Biochemist: The target is a polyketide cyclase from Actinomycetes.

Target sequence: MPCPAPPDAFYDLLVDPRRRPEWQSSLRRVDAVRPAGGGPVASSGTTWRDVTVVPGITPSMRLTVAERPTHWVEEGRFGAFRAWLRLDLLPHGAGSQAVPRFVVHGPLGLGRLLTLTAVPAIRADLHRAAALAAGA

Starting minibinder: PLELTEEELALLLSVLVQFADAASGGEDSEKDREYIERVIEDYLRALKNGDFDDDDFEVEIEDD

This is the structural model for those sequences.
């Protein structure tokens, strides 16, 4: 996924949960953003709650790895479901290349269903994020 | 027999709606819709047969 912004600019947009609703189509907002130990929002251990467009579906989210500007990992939980996303950023000319990896674990084959059906949505969302990072 | 909580069912429906909305509002919506339909058909076949993979797997998402 190419982005004309350099890796540190794209990373800073993507990693910030307060900005996630600007580009992630499934979110109405995020609530309860709590940095670990009062540190910056873009640090390992930060938690928040996604408020999705479906009433009552509010996964608990955690930033588990934050290695600016090369990669970050977040995890989510809702009921029996657990989601994991890793995003790697590589320099690409004056811009960057994003490489997302994603999995949902869930019962009755639903993890696999959600993992595979998320692919076009994640791609579309990252295209939107790249446009935002390029400077509105 | 399948037993889903109300929360799990709502999540499934919401995710399917979101993926359809993202595909239709985005770039090549016809190609994405066909992909999602194939994934759902494969799931429904596995559900009917009771043949679910035990292994979860991550995907790397490529830009087409």
């Amino acid at each position: 996924m190419p982005c004309p912004a350099p890796p540190d600019a794209f990373y800073d947009l993507l990693v910030d949960p307060r900005r996630r609703p600007e580009w992630q189509s499934s979110l109405r907002r995020v609530d309860a953003v709590r940095p670990a130990g009062g540190g910056p929002v873009a640090s390992s251990g930060t938690t928040w709650r996604d408020v999705t467009v479906v009433p009552g579906i509010t996964p608990s989210m955690r930033l588990t790895v934050a290695e600016r500007p090369t990669h970050w990992v977040e995890e989510g939980r809702f009921g029996a479901f657990r989601a994991w996303l890793r995003l790697d950023l590589l320099p690409h000319g004056a811009g960057s290349q994003a490489v997302p990896r994603f999995v949902v674990h869930g019962p009755l084959g639903l993890g696999r269903l959600l993992t595979l059906t998320a692919v076009p949505a994640i791609r579309a969302d990252l295209h939107r994020a790249a446009a935002l990072a390029a400077g509105a | 027999p399948l037993e889903l909580t109300e929360e799990e069912l709502a999540l499934l429906l919401s995710v399917l709606v979101q993926f359809a909305d993202a595909a239709s509002g985005g770039e090549d919506s016809e190609k994405d819709r066909e992909y999602i339909e194939r994934v759902i058909e494969d799931y429904l076949r596995a559900l009917k047969n009771g043949d679910f993979d035990d292994d979860d797997f991550e995907v790397e998402i490529e830009d087409d």

Structural biologist: Every structure and verdict here comes from prediction, with no affinity measured.

Biochemist: What does A22Q+F57V do to the binder?

Structural biologist: The calculation has no real preference, so the starting design remains the running best. In the binder's first helix, Gln22 gives up alanine's contact with target Ala121. In its C-terminal tail, the smaller Val57 keeps target Arg112 but loses Leu116. Small gains along the first helix may offset these losses.

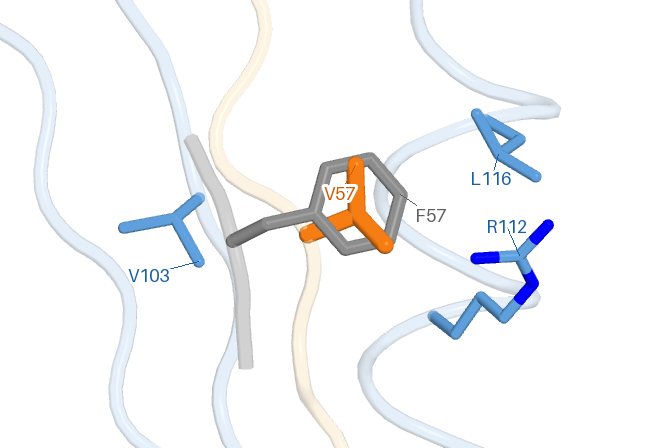
F57V near target Val103, Arg112 and Leu116, with the old side chain gray, the new one orange and target residues blue. Each close-up shows one of several predicted models, with close polar atoms joined by dashes; the text follows the consensus of the predictions, so the two can differ.

Biochemist: How about Q18F+F52V+D64N?

Structural biologist: It outperforms in silico and becomes the running best. Phe18, in the first helix, keeps glutamine's contacts with target Ser26 and Val53 and adds Ser25; a ring plausibly covers that partly nonpolar loop better. In the tail, Val52 keeps target Leu108 but loses Gly109, while residue 64 still only grazes Arg123. No mutation can be credited alone.

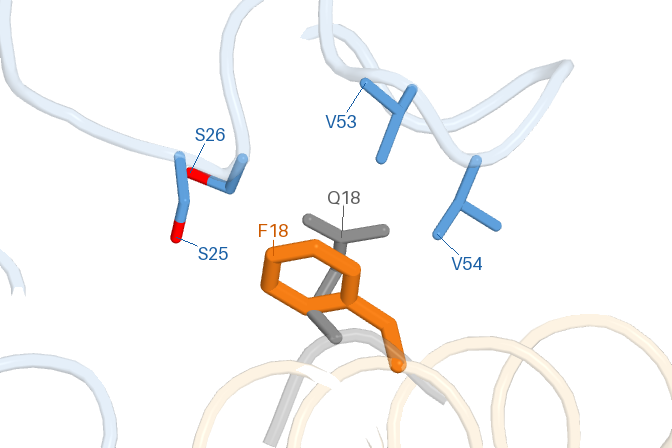
Q18F beside target Ser25, Ser26, Val53 and Val54.

Biochemist: What happens with D21V+D53N+I61V?

Structural biologist: Predicted affinity is about level, and none is kept. Binder residue 21 has no lasting contact either way, and Asn53 settles against target Arg112. Val61 preserves isoleucine's backbone hydrogen bond to target Pro100 and its packing against Pro100, Val119, Ile122 and Arg123, so the extra carbon seems dispensable.

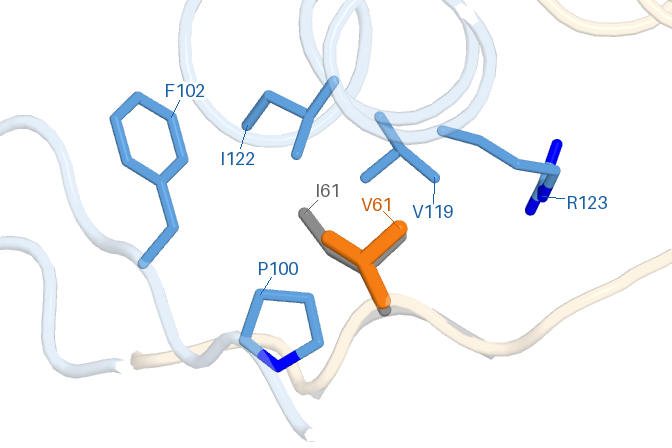
I61V among target Pro100, Val119, Ile122 and Arg123.

Biochemist: And L12V+I36V+F57V?

Structural biologist: This set is superior by the score, and all three carry forward. Val12 moves from target Leu110 and Leu114 to Phe81. Val36, in the second helix, retains target Thr117 and Pro120. Val57 now reaches Leu116 as well as Arg112, though it also appeared in a neutral trial, so the source of the gain is uncertain.

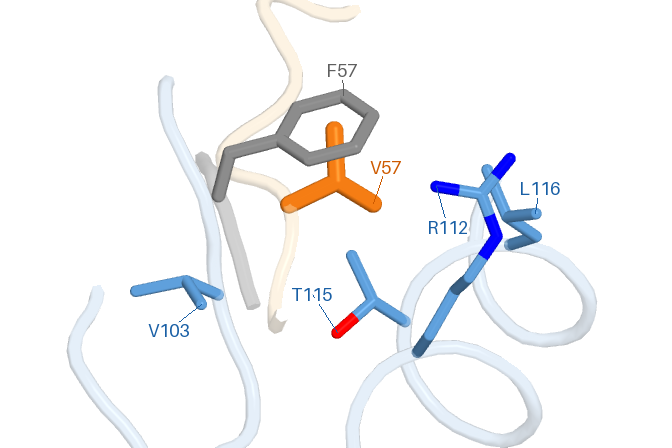
F57V beside target Arg112, Thr115 and Leu116.

Biochemist: Where does A22Q+G25A+D54K come out?

Structural biologist: The calculation favors it, making it the running best. Ala22 only brushed target Ser25 and Ala121, whereas Gln22 hydrogen-bonds to the first and rests against the second. It made no such bond in the earlier, neutral trial, so context seems to matter. Binder Ala25 and Lys54 add no firm contacts, although replacing glycine with alanine may steady the helix.

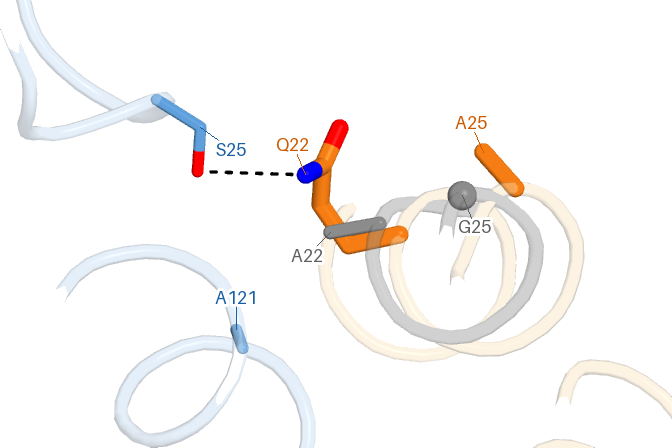
A22Q and G25A near target Ser25 and Ala121.

Biochemist: What about Q22E+D56Y+D63N?

Structural biologist: Predicted affinity is lower, so we keep the running best. Three hydrogen bonds to the target disappear: from residue 22 to Ser25, from 56 to His105 and from 63 to His127. Tyr56 lies against target Val103 and His105, but that packing apparently cannot make up for the lost polar pairings.

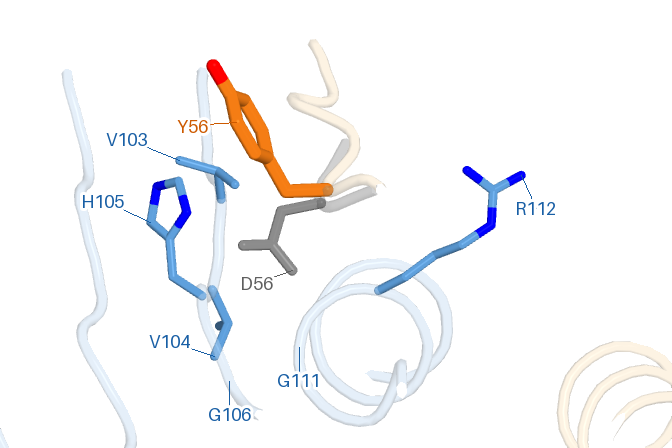
D56Y near target Val103, His105 and Arg112.

Biochemist: How does L16N+A23P+I61R fare?

Structural biologist: It is strongly disfavored and dropped. No reliable binding arrangement emerges, so I can only reason from the old contacts. Leu16 lay against target Leu113 and Thr117, and asparagine is a polar substitute. Proline at 23 could disrupt the first helix, and Arg61 would bring a positive charge to a largely nonpolar site bordered by target Arg123.

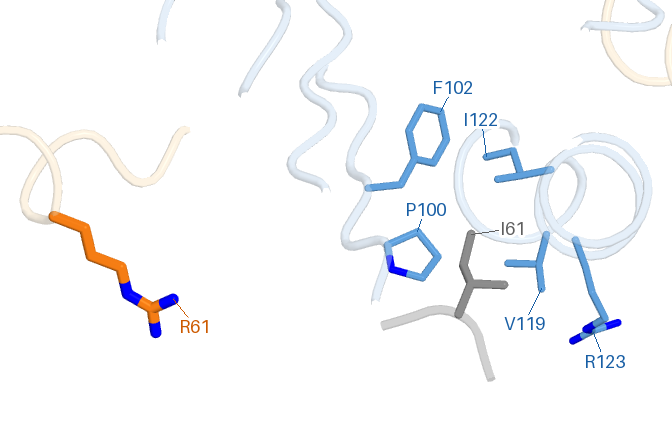
I61R laid onto the earlier design's pose, among target Pro100, Val119, Ile122 and Arg123.

Biochemist: And if we make L16Q+F18V+A23W?

Structural biologist: That underperforms in silico, leaving the running best unchanged. Gln16 loses target Leu113 and Thr117. Val18 merely skims target Val54, where phenylalanine covered Ser25, Ser26 and Val53. Trp23 gains target Pro120, but the reduced nonpolar coverage at the other two positions probably outweighs it.

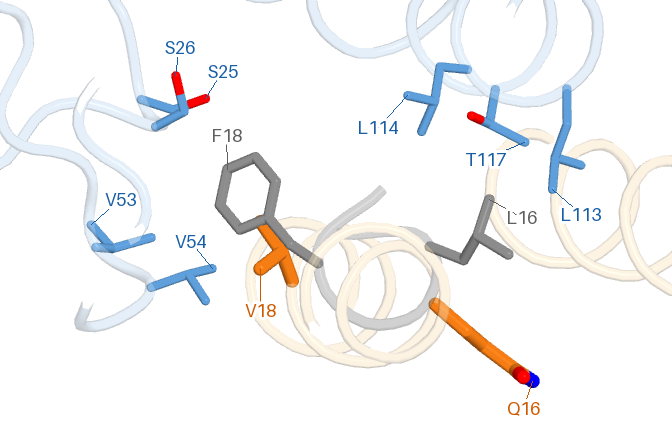
F18V and L16Q with target Ser25, Ser26, Val53, Leu113 and Thr117.

Biochemist: What comes of F19I+G26A+I61V?

Structural biologist: Predicted affinity is higher, and this is now the running best. Phe19 sat on target Thr117, Ala118 and Ala121; Ile19 instead meets Leu113, Leu114 and Thr117, a natural match for an aliphatic side chain. Ala26 reaches Ala121, which glycine did not. Val61 again preserves its contacts, so I suspect the gain lies in the first helix.

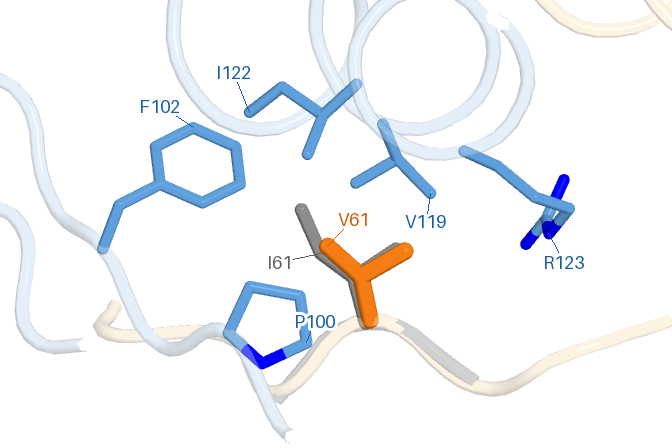
I61V with target Pro100, Phe102, Val119 and Ile122.

Biochemist: What is the result for A25Q+E60Y+V61Y?

Structural biologist: It is far inferior by the score and is set aside. Gln25 picks up target Val53, but Tyr60 loses Val99 and cannot form glutamate's salt bridge with Arg101. Tyr61 keeps its backbone bond while leaving target Val119 and Ile122 for Met1, suggesting the ring fits poorly. Further along the tail, hydrogen bonds to target Arg123 and His127 vanish.

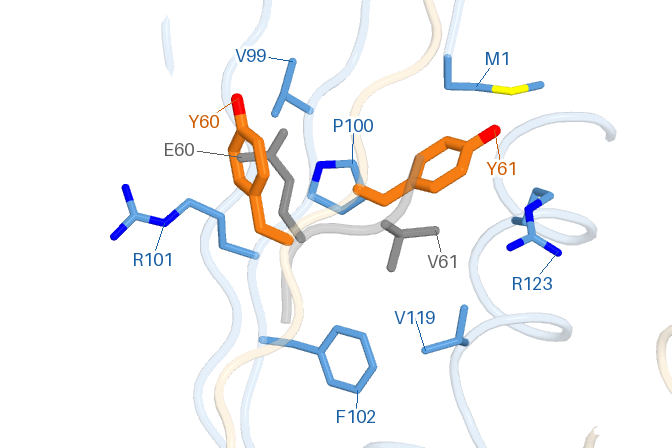
V61Y and E60Y near target Met1, Pro100, Arg101 and Val119.

Biochemist: And V52H+D53E+V61W?

Structural biologist: The calculation disfavors this heavily, so nothing carries forward. His52 gains a firmer contact with target Leu108, but Glu53 loses the salt bridge that aspartate had come to make with Arg112, despite having the same charge. Trp61 still finds nonpolar partners, yet its backbone bond to target Pro100 is gone. Its bulk may push the tail out of place.

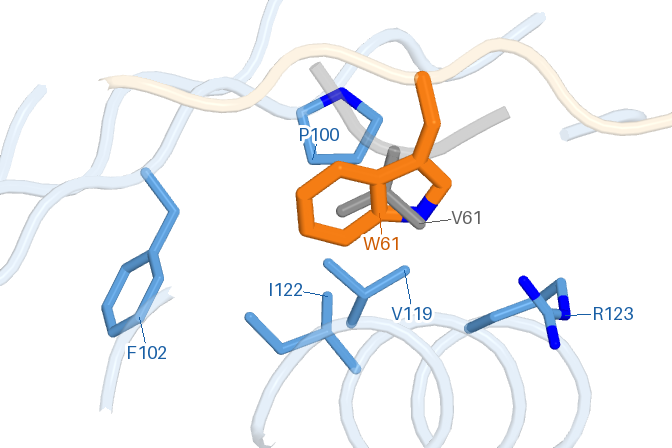
V61W among target Pro100, Phe102, Val119 and Ile122.

Biochemist: How does F18Y+A26D+D53S compare?

Structural biologist: Predicted affinity falls sharply, and the running best stands. Phe18 by now lies against target Val54, Ile57 and Leu114; Tyr18 leaves them for Val53 and hydrogen bonds with Ser25. Asp26 loses target Ala121, and Ser53 loses the Arg112 salt bridge. The new hydrogen bonds appear to be poor compensation.

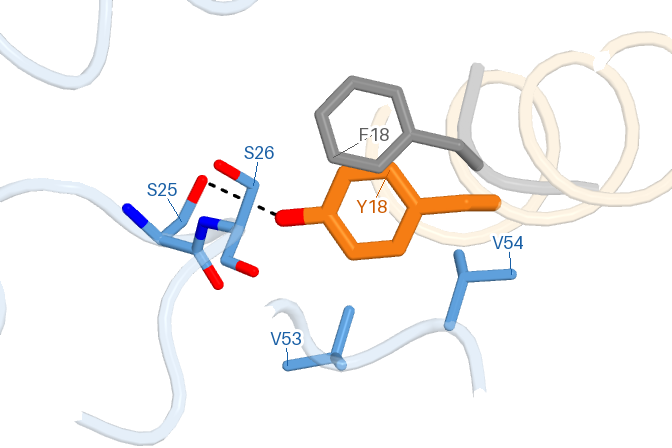
F18Y near target Ser25, Val53 and Val54, with the old binder laid onto the new pose.

Biochemist: What do you see for I19R+Y43F+D63N?

Structural biologist: It underperforms by a wide margin in silico and is discarded. Arg19 hydrogen-bonds to target Thr117 and the Leu114 backbone, but gives up packing on both Leu113 and Leu114. Phe43, in the second helix, retains tyrosine's packing but lacks the hydroxyl that bonded to the backbone of target Leu108. Asn63 keeps its contacts this time, which casts suspicion on the other two.

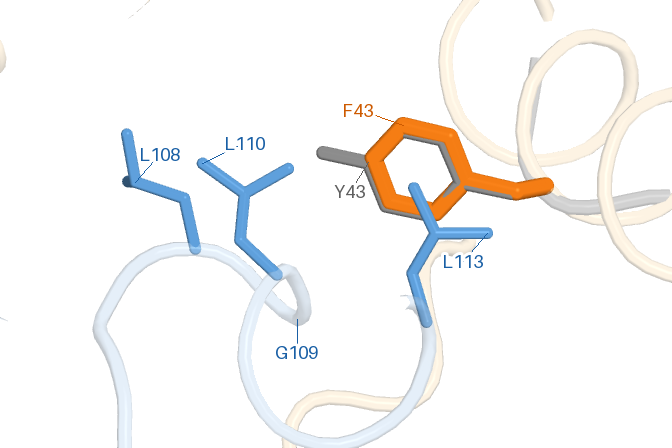
Y43F beside target Leu108, Gly109, Leu110 and Leu113.

Biochemist: What about D21V+V39L?

Structural biologist: The pair is superior by the score and joins the running best. Val21 contacts target Val53 as well as Val54, putting a nonpolar group where a charge faced that loop. It touched nothing steadily in its earlier, neutral trial, so it may depend on the intervening mutations. Leu39 keeps target Leu116 and Thr117 and may fill the space more fully.

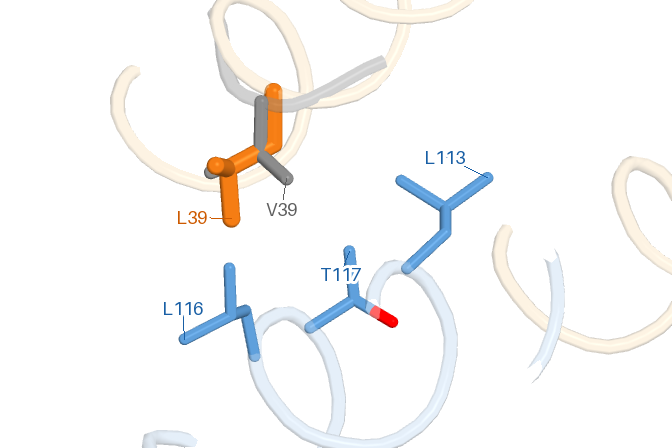
V39L beside target Leu113, Leu116 and Thr117.

Biochemist: How does I19E+Y43V+E62Y turn out?

Structural biologist: Predicted affinity is much lower, with no trustworthy model of the complex, so we leave it. Glu19 would put a charge against target Leu113 and Leu114. Val43 lacks both the ring and the hydroxyl that engaged the target's loop around Leu108. Binder Glu62 bonded to target Arg123 through its backbone, so tyrosine's effect there is harder to guess.

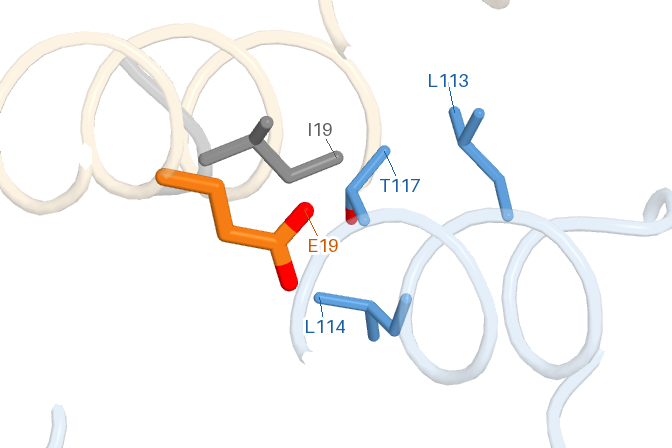
I19E laid onto the earlier design's pose, near target Leu113, Leu114 and Thr117.

Biochemist: And I19V+D28A+V57T?

Structural biologist: It performs about equally in silico, and the running best stays. Val19 keeps only target Thr117, Ala28 between the helices loses Pro120, and Thr57 slips off Arg112 and Leu116. Binder Gln22 gains a hydrogen bond to the target's Thr117 backbone, but the contacts don't fully explain why the losses cost so little.

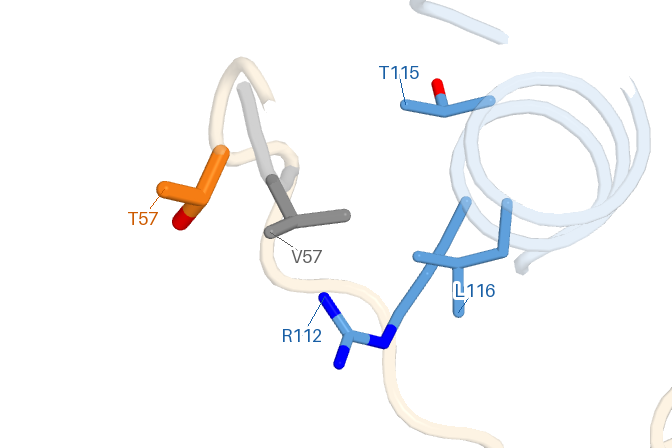
V57T near target Arg112, Thr115 and Leu116.

Biochemist: What does S14R+A26V+V57I give?

Structural biologist: The score hardly moves, so these aren't adopted. Arg14, in the first helix, only skirts target Gly56, Ile57 and Phe78. Val26 adds target Ala124 to Ala121, while Ile57 keeps Arg112 and loses Leu116. Binder position 57 seems fairly tolerant.

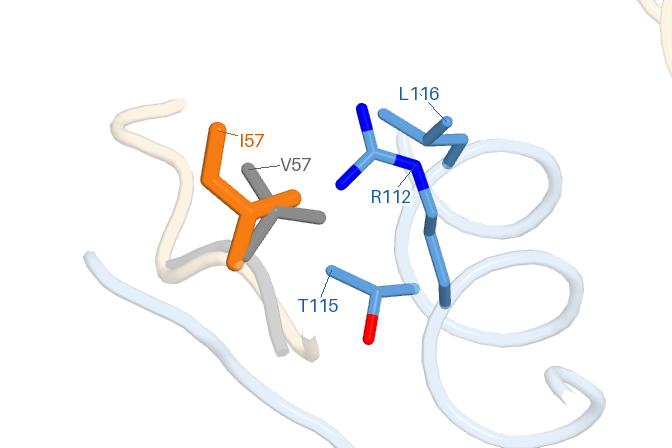
V57I beside target Arg112, Thr115 and Leu116.

Biochemist: How about V36L+V59F+E62Q?

Structural biologist: This one is inferior by the score and isn't kept. Leu36 adds target Pro120, but the tail loosens. Val59 had a backbone bond to target Phe102 and nestled among Phe102, Thr115 and Val119; Phe59 just brushes Thr115. Binder residues 61 and 62 lose their backbone bonds too, as though the ring were too large to let the tail lie flat.

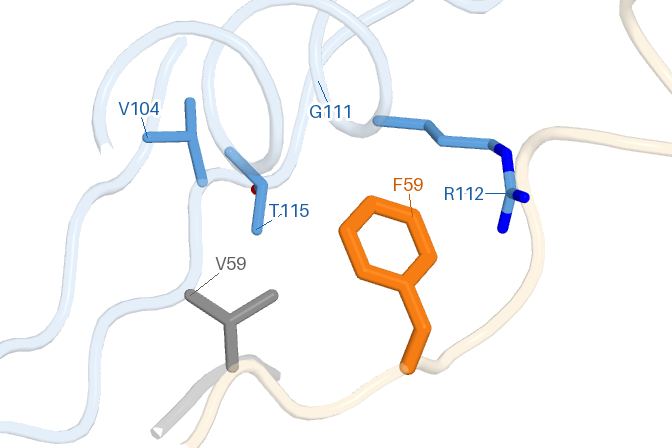
V59F near target Val104, Arg112 and Thr115, with the old binder laid onto the new pose.

Biochemist: And L11F+L16A+V59I?

Structural biologist: The calculation strongly disfavors it, and the running best holds. Phe11, in the first helix, keeps target Phe81 but swaps Leu110 for Phe78. Ala16 loses leucine's light touch on target Leu113, while Ile59 retains all of valine's contacts. These changes hardly explain so large a drop, though Leu16 may also support the binder's own fold.

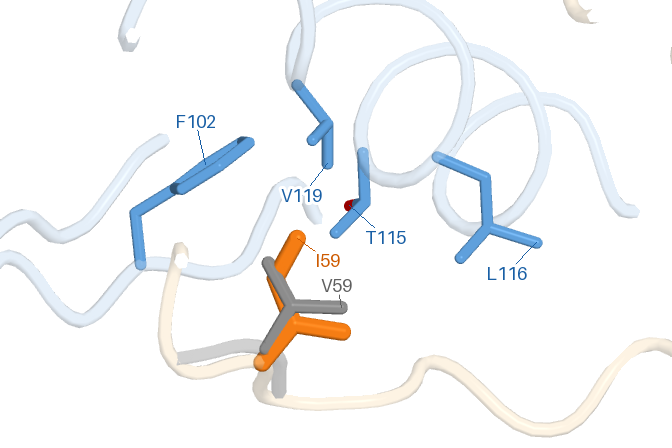
V59I among target Phe102, Thr115, Leu116 and Val119.

Biochemist: Which design is best overall?

Structural biologist: The one reached with D21V+V39L, which also carries Q18F+F52V+D64N, L12V+I36V+F57V, A22Q+G25A+D54K and F19I+G26A+I61V. Its predicted affinity is far higher than the starting design's, and its interface is modelled with confidence.

Its sequence: PLELTEEELALVLSVLVFIAVQASAAEDSEKDREYVERLIEDYLRALKNGDVDKDDVEVEVEDN

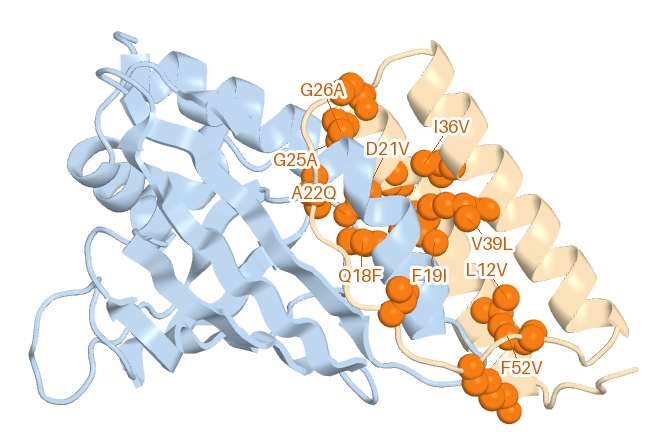
The whole final complex, with the target pale blue, the binder pale orange and side chains that differ from the start as orange spheres.

Biochemist: So what does this target want from a binder?

Structural biologist: The predictions favor two helices covering its nonpolar surface and a tail running along its strand, though mutations came in groups, so individual preferences are inferences.

In the first helix, they favor aliphatic residues at 11, 12, 15 and 19, against target Phe81, Leu110, Leu113 and Leu114. Phe18 and Val21 cover the target's Val53 to Ile57 loop, with Gln22 and a small nonpolar residue at 26 beside target Ala121. In the second helix, Leu39 suits target Leu116 and Thr117, and Tyr43 offers both packing and a hydrogen bond to the Leu108 backbone.

In the tail, they favor compact, branched side chains at 59 and 61, compatible with backbone bonds to target Phe102 and Pro100. Binder Asp53, Asp56, Glu60 and Asp63 supply polar partners for target Arg112, His105, Arg101 and His127, respectively.

The calculation disfavors every design tried with a charge at binder position 19 or 61, a ring at 59 or 61, or a replacement for Leu16, Phe18 or Tyr43, so those are the mutations to avoid.